# Side-chain requirements of a minibinder against YtcD

The site considered here, on the HTH-type transcriptional regulator YtcD from Pseudonocardiaceae, poses a mixed chemical problem. Arginines and lysines lie among glutamates, prolines and aliphatic residues, so a binder must accommodate charged and nonpolar surfaces together. All structures and effects described are computational predictions, and none rests on a binding measurement.

Target sequence: MTFLADCPTRTGLDLVSGTWTLVVMHALRDTAKRPRALREEIGGISAKSLNETLRRRERNRLVRHVKIAEAPPRVDYHLTELGRGLLLALDPLAAWVAEHESELPT

Starting minibinder, 77 residues: MTLLEAVKKLLKKNPGGIISIWLSDDMNIIFMLVDGELKLYDADGDPVSADDEEVAEKIDEFNERFKPEDLEKYSLN

Modelled complex:
């Protein structure tokens, strides 16, 4: 493991460092959702912030959309295989934090 | 050719289709033909007016970088 600024661990953390990134990806882990469903589930996120997060994660290939040609039309978002893999890769970190919560500064 | 003209042309070639475009970092617009008229929607399916001040501004900004002679260059789906 390296501690240089360009090590893989730092690159991974930069990918998920946005305020809403992990919350949005977590909300998409089980099923595709349209933006309204995401806003209702997450709470406290504005439409603007959600859209920005979705677009950035789509550029990163962590999320993709599916166009639904209904009347009216809509777009559903879901995690890609890459996005699912990134979420799973973070599970050990979350477990470590939970295990050591009382030892960590607030 | 403007963005709206190009979108309408492509939708005429693909009846029943829709086109989704990010006009800005936070504005995703869905385009659809309904009875021959171009209709705009947000990603949730709520109607959007092309004459809305913010929407019109983003369309104009997109048109500045969209070259009418390069129609086939843009993926509009």

Each variant is built from the best design so far and compared with it. Mutations always refer to the binder.

## 1. I18T and Y41L

The I18T, Y41L variant underperforms in silico and is discarded. In the starting binder, loop residue I18 rests against target K67, A69 and P73, while strand residue Y41 covers target P72 and P73. The variant cannot be placed reliably, perhaps because smaller side chains cover this proline-rich loop less well.

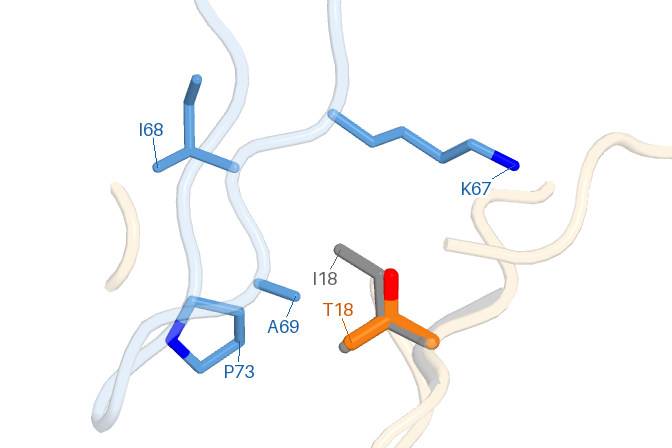
I18T, overlaid on the earlier pose near target K67, A69 and P73, with the old side chain gray, the new one orange and target residues blue. These views use one predicted model apiece and draw its polar contacts as dashes; only those that persist from model to model count as bonds in the text.

## 2. D25R, D44W and G45R

Together, D25R, D44W and G45R are predicted to impair binding and are dropped. Binder D25 forms salt bridges with target R55 and R59, and D44 with target R39, while G45 grazes the target's prolines. No dependable pose emerges. Losing two carboxylates and adding two arginines plausibly creates repulsion at this basic surface.

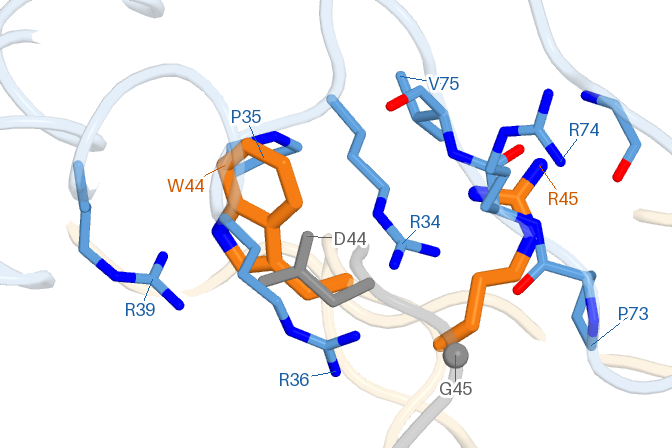
D44W and G45R, overlaid on the earlier pose near target P35, R36, R39 and P73.

## 3. A43G and E53P

With A43G and E53P the modelled interface improves, and both are carried forward. Binder loop position 43 gives up its contact with target P35 but keeps its backbone hydrogen bond to target V75. Helical position 53 makes no persistent contact before or after. Glycine may let the loop settle more easily, although either mutation could be responsible.

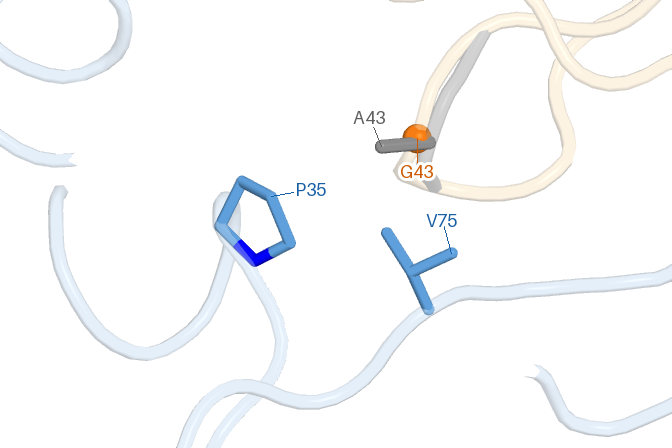
A43G beside target P35 and V75.

## 4. G16S, G43F and D44I

The combination of G16S, G43F and D44I underperforms by a wide margin and is rejected. Binder G16 only brushes target A69, whereas G43 and D44 hydrogen-bond to the target backbone. The variant's placement is uncertain. Phenylalanine may crowd the loop, and isoleucine cannot replace the salt bridge to target R39.

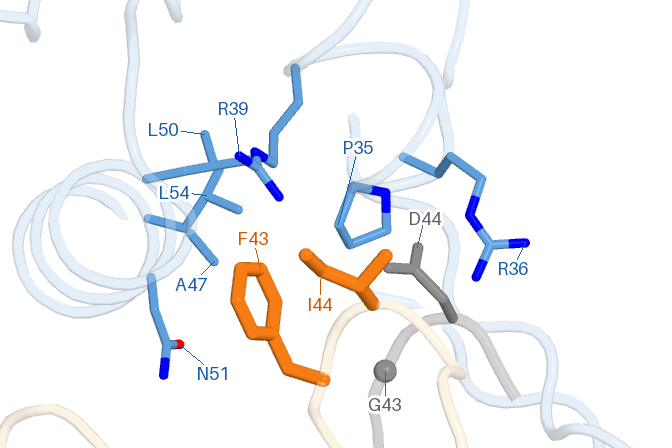
D44I and G43F near target P35, R36, R39 and N51.

## 5. S20A

S20A is expected to enhance affinity and joins the best design so far. This binder strand position touches target K67 as either serine or alanine. Elsewhere, binder E54 gains a salt bridge to target K48, and binder D26 no longer lies close to the like-charged target E52. The benefit may therefore come from a small shift in pose.

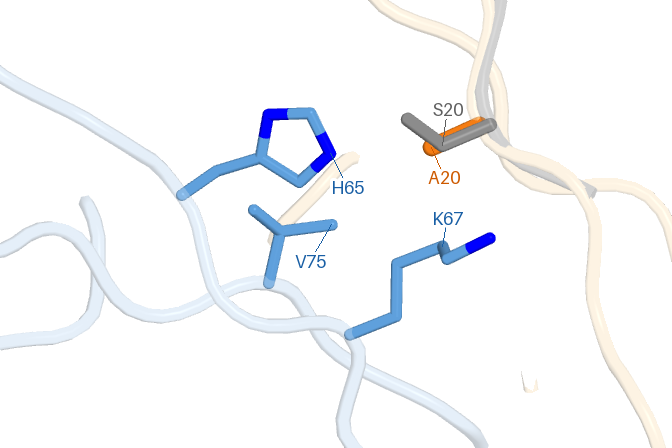
S20A beside target H65, K67 and V75.

## 6. D44E and G45A

With D44E and G45A the modelled interface deteriorates sharply, so neither is kept. By this stage binder D44 forms salt bridges with target R34 and R39 and hydrogen-bonds to the backbone of target R36, while binder G45 shares a backbone hydrogen bond with target P73. The variant lacks a reliable pose despite its unchanged charge, suggesting that this loop depends on exact geometry.

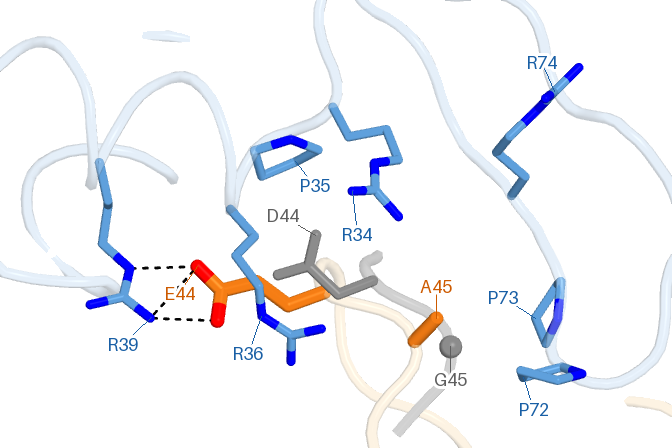
D44E and G45A near target R34, R36, R39 and P73.

## 7. D25E and D44N

The D25E, D44N variant is inferior by the score and is set aside. Binder E25 preserves the salt bridges to target R55 and R59. Binder N44 still touches target P35 and R36, but loses the salt bridges to target R34 and R39 and the backbone hydrogen bond to R34. The missing charge is the likelier cause.

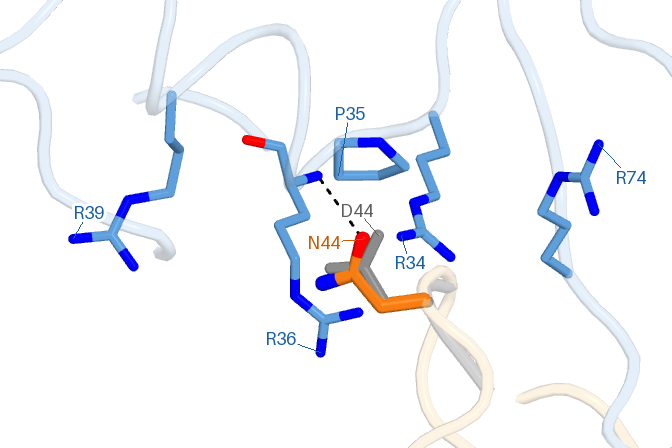
D44N among target R34, P35, R36 and R39.

## 8. T2N, N28L and E57R

Combining T2N, N28L and E57R is predicted to improve binding, and all three are retained. Binder strand position 28 trades a hydrogen bond to target Y77 for nonpolar contact with target V75, while positions 2 and 57 remain without lasting contacts. The new packing may outweigh the loss of the binder's S24 and D25 links to target R55 and its E54 bridge to target K48, but N28L is not tested alone.

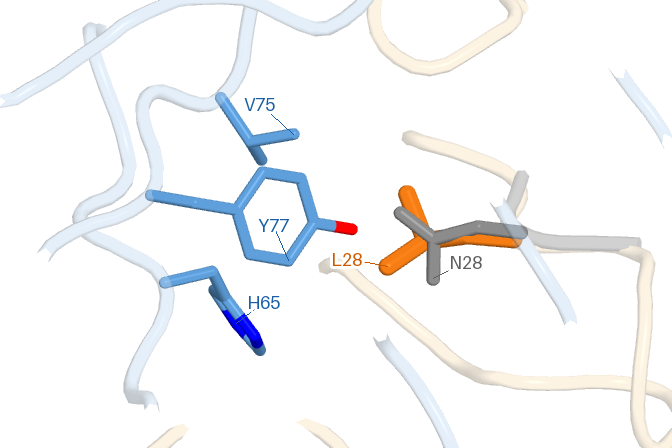
N28L beside target H65, V75 and Y77.

## 9. A20Q and Y41K

A20Q with Y41K is expected to reduce affinity greatly and is abandoned. Binder A20 lies against target K67, and Y41 against target P72 and P73. No credible arrangement is found for the variant. Glutamine may be too long for its position, and lysine replaces a ring suited to proline contact with a flexible cation.

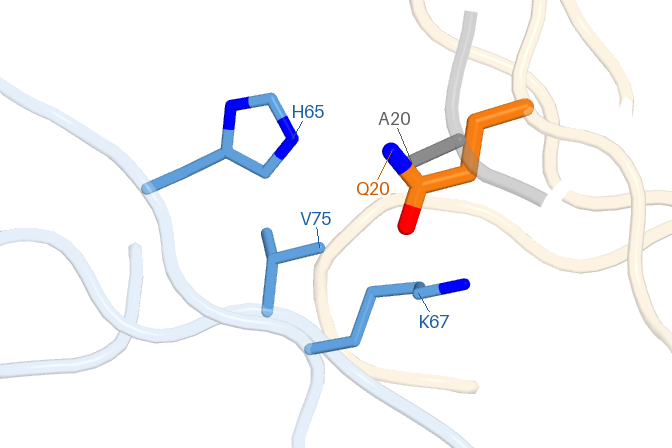
A20Q beside target H65, K67 and V75.

## 10. A20S and I30L

The A20S, I30L variant outperforms in silico and becomes the best design so far. The restored binder S20 touches target K67 and now also hydrogen-bonds to target H65. Strand residue L30 meets the same target residues as isoleucine did: P73, R74 and V75.

Binder G45 loses its backbone hydrogen bond to target P73, but I18 gains one to target K67, W22 reaches target E58, and L28 reaches target H65. Since alanine was favored earlier, the value of serine probably depends on its neighbors.

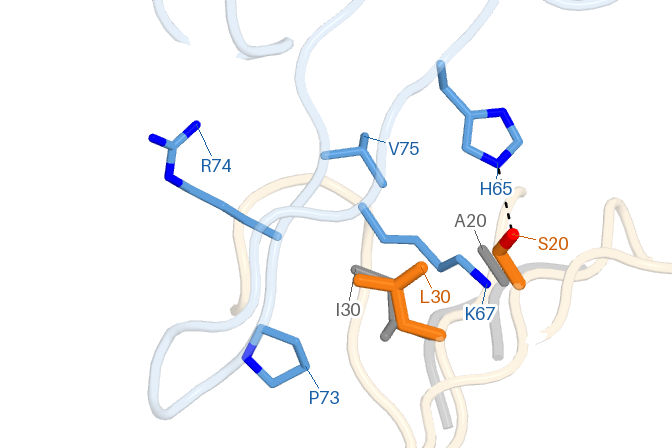
I30L and A20S beside target H65, K67, P73, R74 and V75.

## 11. A6S and S24A

A6S and S24A leave predicted binding essentially unchanged and are not adopted. Neither the helical position 6 nor the strand position 24 engages the target consistently, before or after. Binder D25 recovers its salt bridge to target R55, without evident benefit.

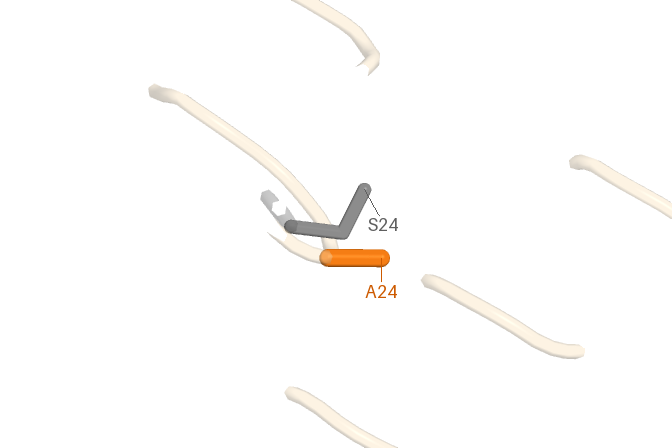
S24A, with no target residue close enough to be drawn.

## 12. L30I and G43A

Reverting through L30I and G43A is predicted to impair binding, so leucine and glycine stay. Binder I30 keeps the same partners and A43 regains contact with target P35. However, binder I18 loses its hydrogen bond to target K67, and S20 and W22 lose some packing. Either reversion may subtly displace the binder's sheet.

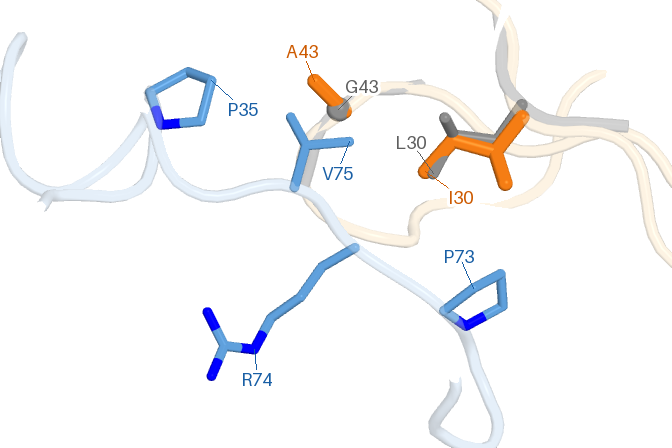
L30I and G43A beside target P35, P73, R74 and V75.

## 13. D44S and G45V

The modelled interface deteriorates with D44S and G45V, and both are discarded. Binder S44 sustains none of the aspartate's contacts with target R34, P35, R36 and R39. V45 sits against target P73 and R74, which glycine only grazed, but this apparently fails to compensate. Binder I18 and W22 also lose contacts.

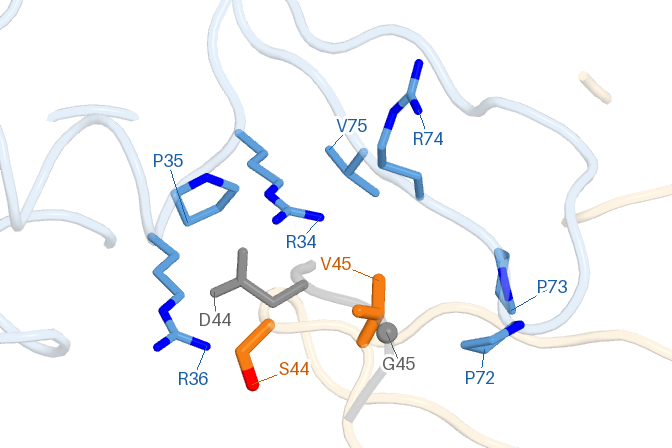
D44S and G45V near target R34, P35, R36, P73 and R74.

## 14. N14H and I18V

The N14H, I18V variant is comparable by the score and is not carried forward. Binder loop position 14 forms no lasting contact as either residue. V18 keeps the backbone hydrogen bond to target K67 and the contacts with target A69 and P73, suggesting that a smaller aliphatic group suffices.

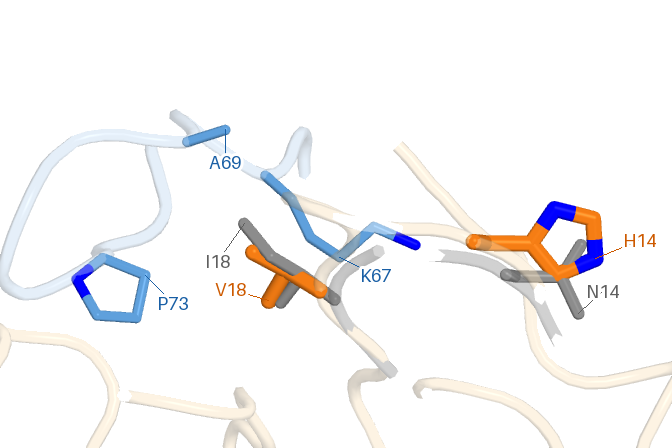
I18V and N14H, with target K67, A69 and P73.

## 15. L28A and L30I

L28A with L30I underperforms severely in silico and is rejected. Binder A28 no longer reaches target H65 or V75, while I30 keeps its partners. The hydrogen bonds from binder S20 to target H65 and from I18 to target K67 also disappear. The drop exceeds that of variant 12, which shares L30I, suggesting that leucine's bulk at position 28 matters.

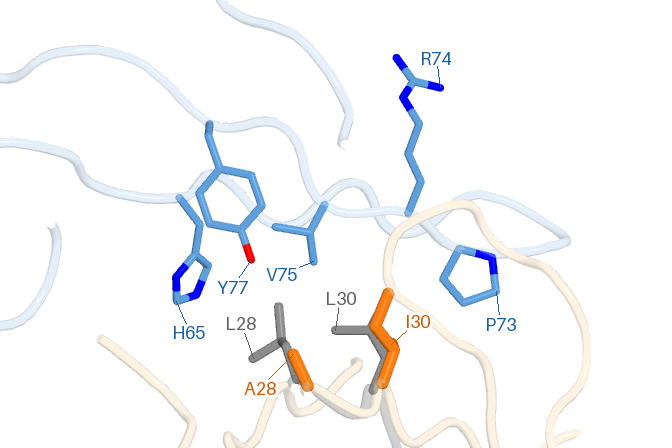
L30I and L28A beside target H65, P73, V75 and Y77.

## 16. I18V and D42N

I18V and D42N are expected to have little effect on affinity and are left out. Binder V18 again reproduces the isoleucine's contacts. Loop position 42 only skims target P73 in either form, so its charge appears dispensable.

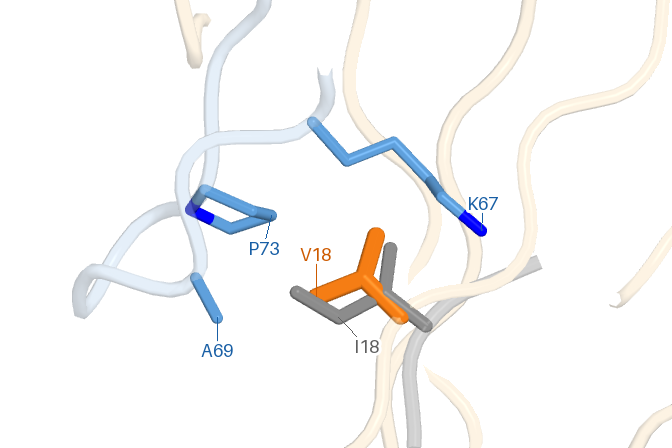
I18V beside target K67, A69 and P73.

## The resulting design

Variant 10 is the best overall. It is predicted to bind far better than the starting design, with a confidently modelled interface. It carries T2N, N28L, I30L, A43G, E53P and E57R, and position 20 has returned to serine.

Final sequence: MNLLEAVKKLLKKNPGGIISIWLSDDMLILFMLVDGELKLYDGDGDPVSADDPEVARKIDEFNERFKPEDLEKYSLN

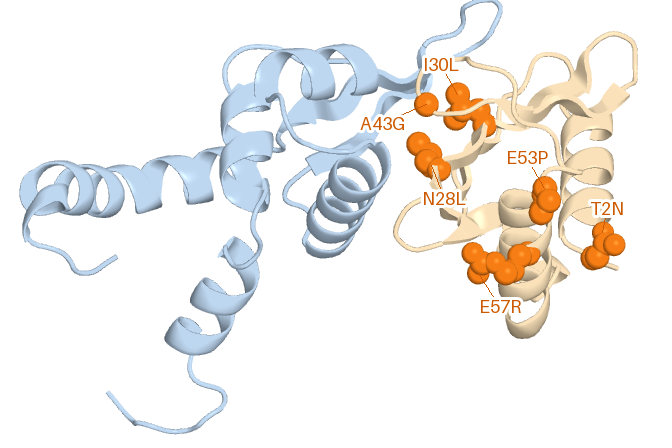
The final complex, with the target pale blue, the binder pale orange and side chains that differ from the start as orange spheres.

## What the target asks of a binder

The predictions favor nonpolar coverage of the target's strands and proline-rich loop. This comes from binder leucines at 28 and 30 around target V75, isoleucine or valine at 18, and M32 and Y41 against target P73. Binder W22, never varied, spans target N51, L54, R55, E58 and Y77. Position 20 appears to need a small side chain, with serine able to hydrogen-bond to target H65 in the final setting.

At the basic patches, the predictions favor carboxylates. Binder D44 bridges target R34 and R39, and every variant replacing it fares worse, although each also carries other mutations. Binder D25, D26 and D46 pair with target R59, K48 and R36, respectively. Glycine is preferred at 43 and 45, on either side of D44.

The models argue against enlarging those glycines, altering the charge or length of D44, shortening L28, replacing the ring of Y41, or placing positive charge opposite the target's arginines. Because these mutations were tested in combination, their individual costs remain inferred.